Interviewer: The target is an HPt domain-containing protein from Bdellovibrionales.

Target sequence: METSLTETTVDPDIYELVPGFCESRKKDLQALNTHLSANDFNAIAKISHTIKGIARPYGFPTLETLIIQLEKAAKTSDRMTCTKLLTEIDTYFKSYCNS

Starting minibinder: SEEVEEELIEALEALGRGEISPDRVLRAAFLFKEFAREAGEEKREKVKEYRDLLRGIFVGKIEKELLENEEKSEFDRQQAKAIARMARRLFRSQ

The predicted pose of the binder on its target:
């Protein structure tokens, strides 16, 4: 059984972009953790909103689910929930974007 | 489903307001593909209407943007070209 690069099937024309999508999201995760340390919840919400729009097309519906919750938690300045969600997102993403 | 159609309409409205980007085109194409896949015979006319709308927006705006952005980074051009290929394949009226 082959390990998939994505959680769900991606359009053939988009599949070649998945490695780049993964690199961009790794940089986003670094930025999100930095913003959390600075209590910059507006920045967290902004980044989360951007990821929300494209997570499913790139084959990561669980990322969309988690990022929606992260955006909501950031809008209420809920640091504890943001911390838990970022840990979950990091763990999820490491299982797919290891290349 | 009704939720997918609502998301698709929202995406079409954003494109219509001039909120054009590769990511927004990709999202609209994805939602259209999902709507078309789930649509039954009774929704066939709506699928055609959404396809024609997306094709008109895409041909008139995204392809022109690609031709005008020769100085953009190679990665940004690769992304836009890949998304354009997907959208063209999905929105063809032939």
């Amino acid at each position: 059984m082959e390990t998939s690069l994505t959680e769900t099937t991606v359009d053939p024309d988009i599949y070649e972009l998945v490695p780049g999508f993964c690199e961009s999201r790794k940089k986003d995760l670094q930025a999100l953790n930095t913003h959390l340390s600075a209590n910059d919840f507006n920045a967290i919400a902004k980044i989360s909103h951007t990821i929300k729009g494209i997570a499913r097309p790139y084959g990561f519906p669980t990322l969309e689910t988690l990022i929606i919750q992260l955006e909501k938690a950031a809008k209420t300045s809920d640091r504890m929930t943001c911390t838990k969600l970022l840990t979950e997102i990091d763990t999820y993403f490491k299982s797919y974007c290891n290349s | 489903s009704e939720e997918v159609e609502e998301e698709l309409i929202e995406a079409l409205e954003a494109l219509g307001r001039g909120e054009i980007s590769p990511d927004r085109v990709l999202r609209a194409a994805f939602l259209f593909k999902e709507f078309a896949r789930e649509a039954g015979e009774e929704k066939r006319e709506k699928v055609k209407e959404y396809r024609d709308l997306l094709r008109g927006i895409f041909v008139g705006k995204i392809e022109k943007e690609l031709l005008e952005n020769e100085e953009k980074s190679e990665f940004d051009r690769q992304q836009a070209k890949a998304i354009a290929r997907m959208a063209r394949r999905l929105f063809r009226s032939q």

Designer: All structures and binding outcomes discussed here are computed predictions, not measurements.

Interviewer: The first round changes the binder by p.Leu26Phe/p.Arg89Trp. What happens?

Designer: Predicted affinity decreases. Leu26, on binder helix 2, rests against the target's Ile14, Pro57 and Tyr58. Phenylalanine also reaches Leu17 and Ile54, but the binder shifts and its Glu7 loses a salt bridge to target Arg56. On helix 5, Trp89 trades arginine's salt bridges with target Asp11 and Asp13 for packing against Asp13 and Ile14. The extra packing apparently cannot repay the lost charge pairs, so the start remains the working design.

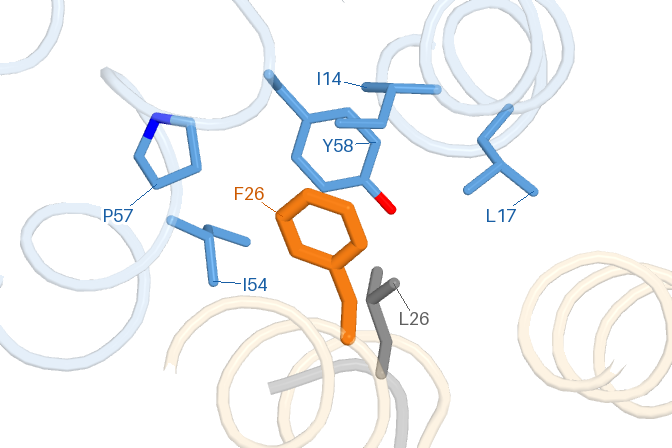
The change p.Leu26Phe is shown with the old side chain in gray laid onto the new pose, the new one in orange, and target Ile14, Leu17, Ile54, Pro57 and Tyr58 in blue. Only one of the repeated predictions is pictured each time, with dashes for its possible hydrogen bonds; the text follows the consensus of the predictions, so the two can differ.

Interviewer: What about p.Leu31Ile/p.Arg89Trp?

Designer: That is predicted to be strongly deleterious. Leu31 on helix 2 only grazes target Arg56, while tryptophan again removes a positive charge facing the target's aspartates. The variant cannot be placed reliably on the target, so its new contacts are unknown and the blame cannot be divided.

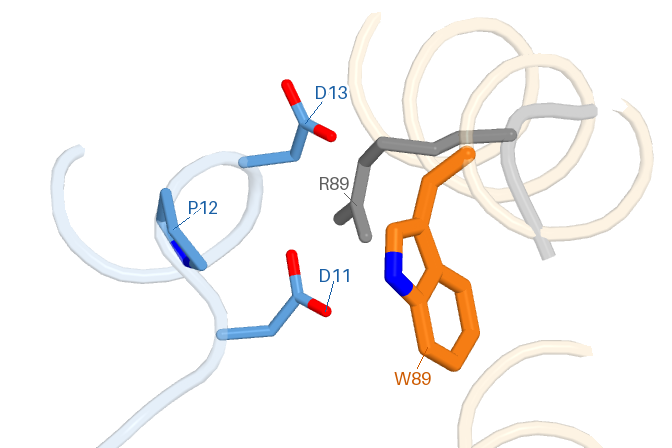
Here p.Arg89Trp appears beside target Asp11, Pro12 and Asp13.

Interviewer: How does p.Met86Tyr fare alone?

Designer: It is expected to reduce affinity. Met86 on helix 5 nestles against target Asp11, Asp13 and Ile14. Tyrosine loses the Asp13 contact, and the salt bridges from binder Glu7 to target Arg56 and binder Lys33 to target Asp11 disappear. A rigid ring may fit this spot less well than a flexible chain.

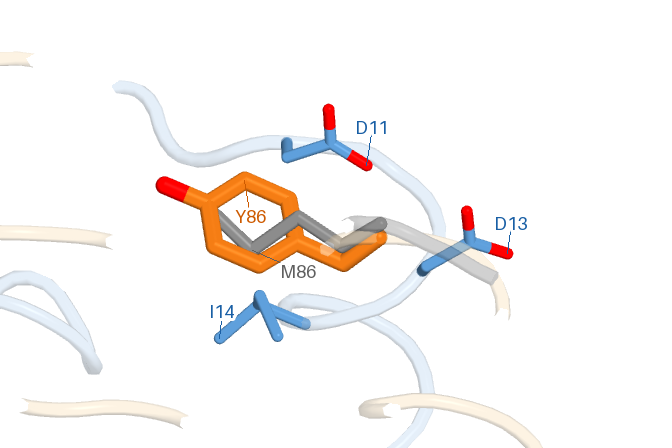
Target Asp11, Asp13 and Ile14 are drawn around p.Met86Tyr.

Interviewer: And p.Leu26Ile/p.Gln79Leu?

Designer: Predicted affinity falls sharply, and no trustworthy complex emerges. Gln79 on helix 5 lies against target Leu17 and hydrogen-bonds to Tyr58, a bond leucine's side chain cannot make. Isoleucine at binder position 26 moves the branch point beside that same tyrosine. Either change could disturb the fit.

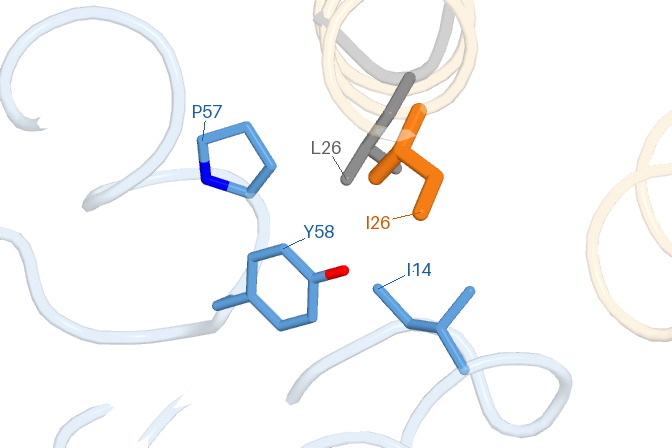
This view shows p.Leu26Ile with target Ile14, Pro57 and Tyr58.

Interviewer: What does p.Glu7Lys/p.Met86Ile do?

Designer: It is far inferior by the score. Lysine puts a positive charge on helix 1 where Glu7 pairs with target Arg56, and isoleucine is shorter and stiffer than the methionine reaching the target's Asp11 to Ile14 loop. Repulsion and poorer packing are plausible, but there is no dependable arrangement to inspect.

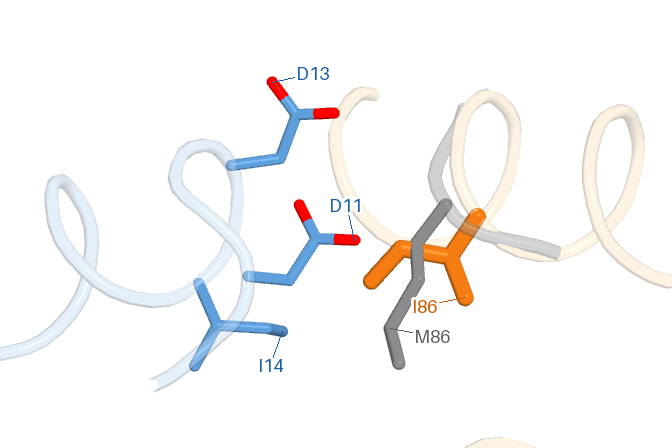
The change p.Met86Ile is pictured with target Asp11, Asp13 and Ile14.

Interviewer: The next round brings p.Arg27Ser/p.Arg85Val. What is the prediction?

Designer: A large decrease in predicted affinity, with the binder's placement uncertain. Arg27 on helix 2 lies on target Gly53 and hydrogen-bonds to its backbone, while Arg85 on helix 5 forms salt bridges with target Asp13 and Glu16. Serine probably lacks the reach for the first role, and valine lacks the charge for the second.

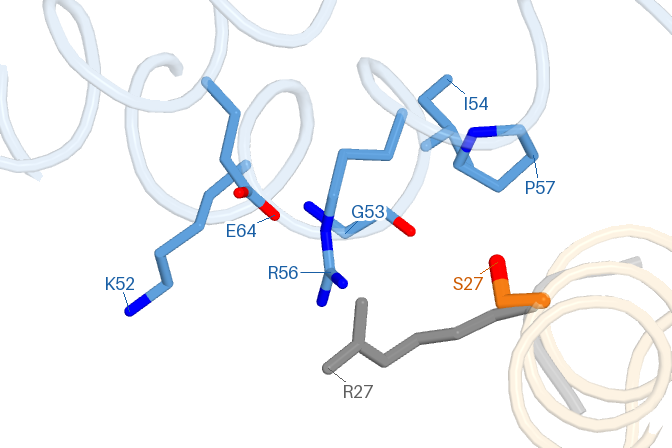
Here p.Arg27Ser is seen near target Lys52, Gly53, Ile54 and Arg56.

Interviewer: What about p.Gln79Phe by itself?

Designer: It is predicted to be strongly deleterious, and no reliable binding mode remains. This isolates binder position 79 as sensitive. Although target Leu17 and Tyr58 offer hydrophobic surface, the site seems to prefer glutamine's slim shape or polar tip to a bulky ring.

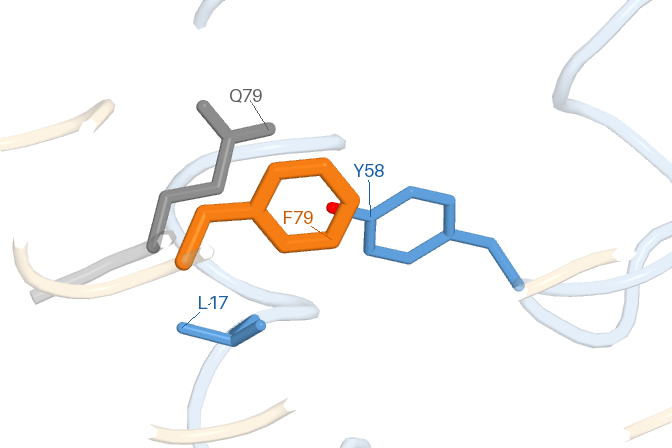
Target Leu17 and Tyr58 accompany p.Gln79Phe.

Interviewer: And p.Asp23Tyr/p.Met86Arg?

Designer: The pair is expected to reduce affinity greatly. Asp23 on helix 2 touches target Ile54, where tyrosine may be too large. Arginine at binder position 86 might suit the target's aspartates, but it also brings charge next to hydrophobic Ile14. Without a credible model of the complex, both ideas remain guesses.

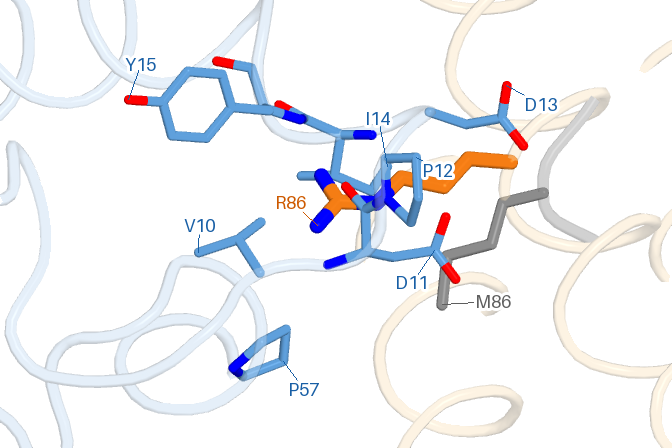
The change p.Met86Arg is shown among target residues including Asp11, Asp13, Ile14 and Pro57.

Interviewer: How does p.Leu26Met/p.Arg27Gly compare?

Designer: It is inferior by the score. Met26 keeps target Ile14 but lets go of Pro57 and Tyr58, and Gly27 merely brushes Gly53 and Ile54, with no backbone hydrogen bond. The binder shifts: its Phe30 leaves target Arg56 and gains Asp11 and Ile14, while its Ala82 loses target Leu17 and its Arg85 loses the bridge to Asp13. The original pair may help hold helix 2 in register.

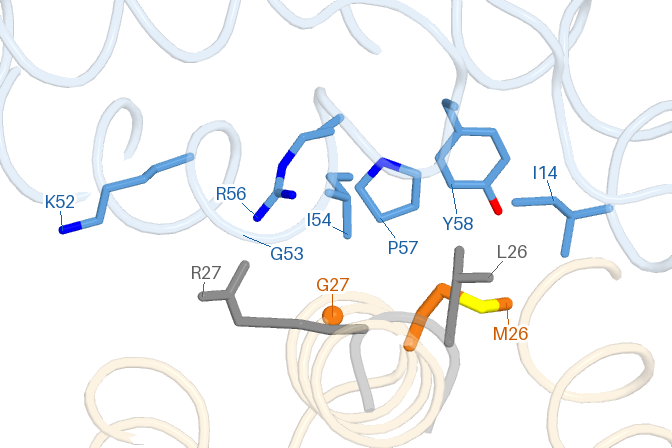
Both changes of p.Leu26Met/p.Arg27Gly appear with target Ile14, Gly53, Ile54, Pro57 and Tyr58.

Interviewer: What follows from p.Arg27Val/p.Lys33Gly?

Designer: Predicted affinity decreases. Valine scarcely reaches target Gly53 and loses the hydrogen bond, while glycine gives up Lys33's salt bridge to target Asp11 and may loosen helix 2. A new bridge from binder Glu34 to target Arg56 apparently does not compensate.

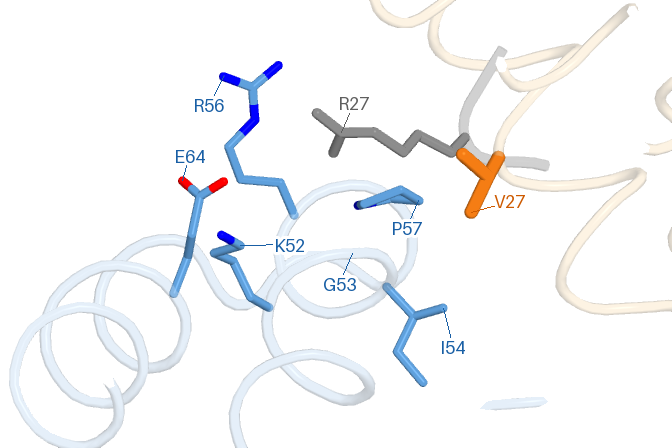
This close-up shows p.Arg27Val near target Gly53, Ile54 and Arg56.

Interviewer: And from p.Glu7Lys/p.Phe30Lys?

Designer: That combination is predicted to be highly deleterious, leaving no convincing docked structure. Phe30 on helix 2 lies against target Arg56 and Pro57. The changes remove that ring and Glu7's negative charge, and the lysines probably repel the target's arginine. The starting sequence is still the working design.

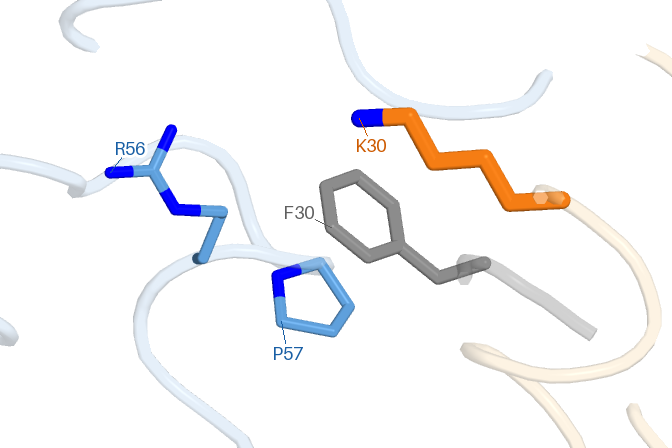
Target Arg56 and Pro57 are shown with p.Phe30Lys.

Interviewer: What about p.Phe30Trp/p.Gln78Met?

Designer: Predicted affinity increases, and this becomes the working design. Tryptophan keeps the contacts with target Arg56 and Pro57, offering a broader ring of the kind arginine and proline often favor. On helix 5, Gln78 only skims target Glu16 and Leu17, whereas methionine settles against Leu17. Binder Arg85 also gains a hydrogen bond to the backbone of target Asp13. Better packing is a likely reason, though neither change can be credited alone.

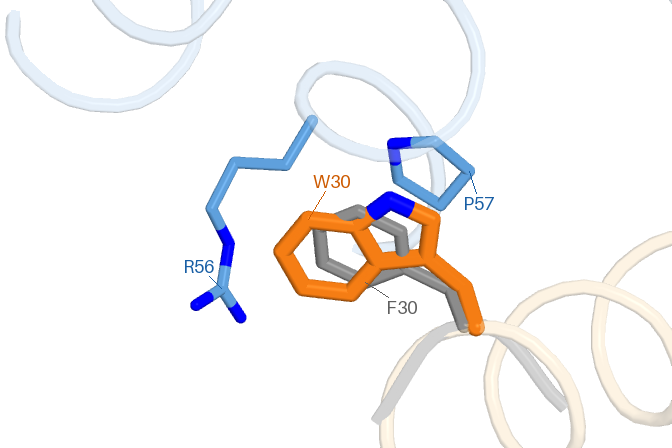
The change p.Phe30Trp is drawn beside target Arg56 and Pro57.

Interviewer: On that background, what does p.Glu7Lys/p.Arg27Phe do?

Designer: It is expected to reduce affinity substantially and is dropped. Glu7 sits near the like-charged target Glu64, yet it bridges to Arg56, whereas Lys7 makes no lasting contact. Phe27 hardly meets target Gly53 and cannot supply the hydrogen bond. Across the interface, target Asp13 loses its backbone bond to binder Arg85 and its contact with Met86. Losing these polar anchors probably outweighs any relief from repulsion.

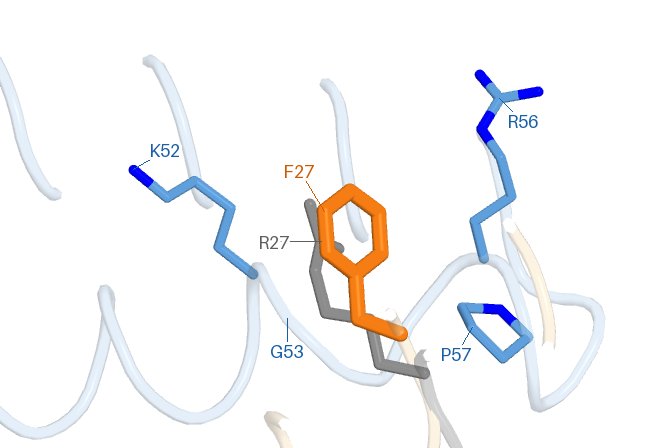
Here p.Arg27Phe is shown with target Lys52, Gly53, Arg56 and Pro57.

Interviewer: How does p.Phe75Tyr fare?

Designer: It is predicted to be beneficial and joins the working design. Phe75 on helix 5 lies over target Gly20, where the absence of a side chain lets a ring approach closely. Tyrosine preserves that contact and adds a hydrogen bond to the backbone of target Leu17, so the new hydroxyl plausibly explains its advantage over phenylalanine.

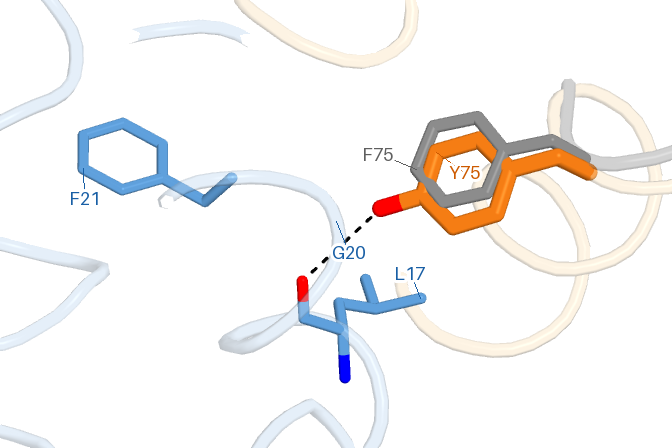
Target Leu17, Gly20 and Phe21 are drawn around p.Phe75Tyr.

Interviewer: What happens with p.Tyr75Ile/p.Arg85Lys?

Designer: The pair is predicted to be neutral, so the working design stays. Ile75 has no stable contact with the target. Lys85 retains packing and a salt bridge with target Asp13, but loses the backbone bond and the bridge to Glu16. The contacts do not explain why these losses cost so little, and the result cautions against calling Tyr75 essential.

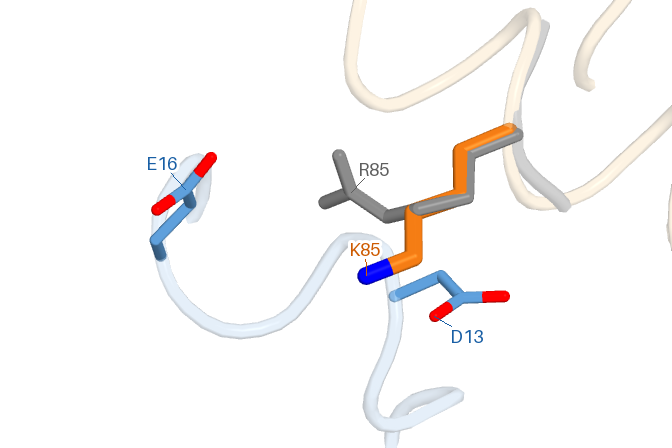
This view shows p.Arg85Lys with target Asp13 and Glu16.

Interviewer: And with p.Lys33Arg?

Designer: Predicted affinity is about unchanged, and Lys33 is retained. Arginine keeps the salt bridge to target Asp11 and adds packing there, while binder Met78 gains contact with target Glu16. The positive charge seems to matter more than which residue carries it.

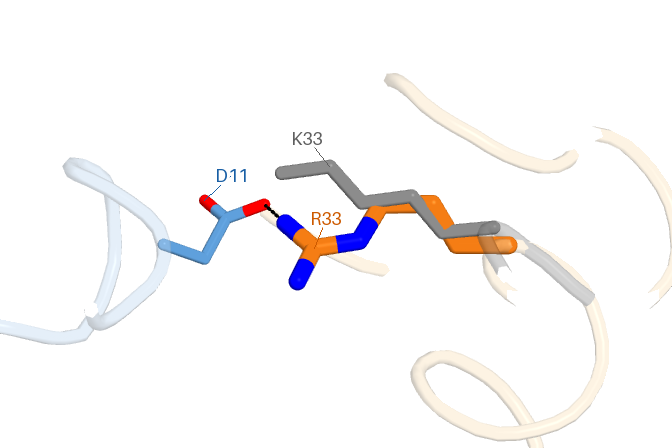
The change p.Lys33Arg appears next to target Asp11.

Interviewer: What about p.Leu26Met/p.Tyr75Leu?

Designer: It is far inferior by the score, and the binder can no longer be positioned with confidence. Methionine replaces the branched leucine against target Ile14, Pro57 and Tyr58, while Leu75 lacks the ring over Gly20 and the hydroxyl for Leu17's backbone. Since an earlier pair tolerates isoleucine at 75, position 26 is a reasonable suspect, but this round does not isolate it.

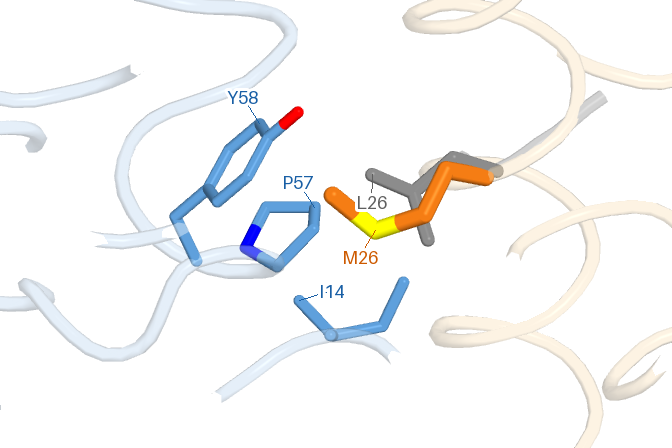
Target Ile14, Pro57 and Tyr58 are pictured with p.Leu26Met.

Interviewer: Which design comes out best overall?

Designer: The one carrying p.Phe30Trp/p.Phe75Tyr/p.Gln78Met. It is far superior to the start by the score, and its interface is predicted with confidence.

Final sequence: SEEVEEELIEALEALGRGEISPDRVLRAAWLFKEFAREAGEEKREKVKEYRDLLRGIFVGKIEKELLENEEKSEYDRMQAKAIARMARRLFRSQ

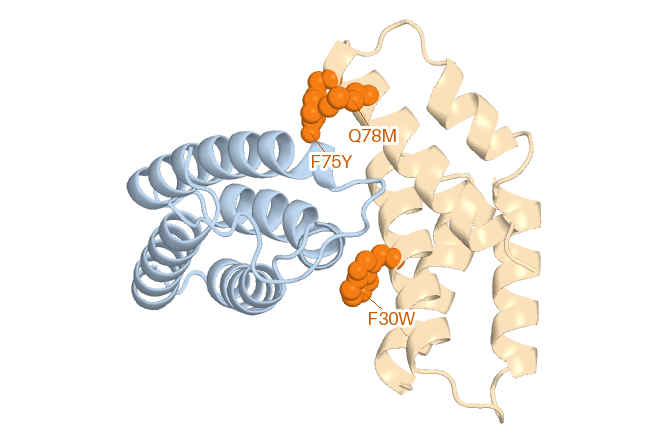
The whole final complex shows the target in pale blue and the binder in pale orange, with the side chains of p.Phe30Trp/p.Phe75Tyr/p.Gln78Met as orange spheres.

Interviewer: So what does this target want from a binder?

Designer: The predictions favor a closely fitted, largely hydrophobic center built from binder helices 2 and 5. That means leucine at 26 against target Ile14, Pro57 and Tyr58, a large aromatic at 30 against Arg56 and Pro57, and flexible methionines at 78 and 86 against Leu17 and Ile14 respectively. Tyrosine is preferred to phenylalanine at binder position 75. Glutamine is favored at 79, although in the final model it rests on target Leu17 without its initial hydrogen bond to Tyr58.

Around that center, they favor complementary polar groups: binder Glu7 facing target Arg56, binder Arg27 reaching the backbone of Gly53, and positive side chains at 33, 85 and 89 facing the target's acidic Asp11, Asp13 and Glu16. Either lysine or arginine appears acceptable at 33, and perhaps at 85.

They disfavor phenylalanine at 79 and tyrosine at 86. From paired changes only, they also argue against lysine near target Arg56, reshaping binder Leu26, replacing Arg27, and removing the positive charges that face the acidic patch.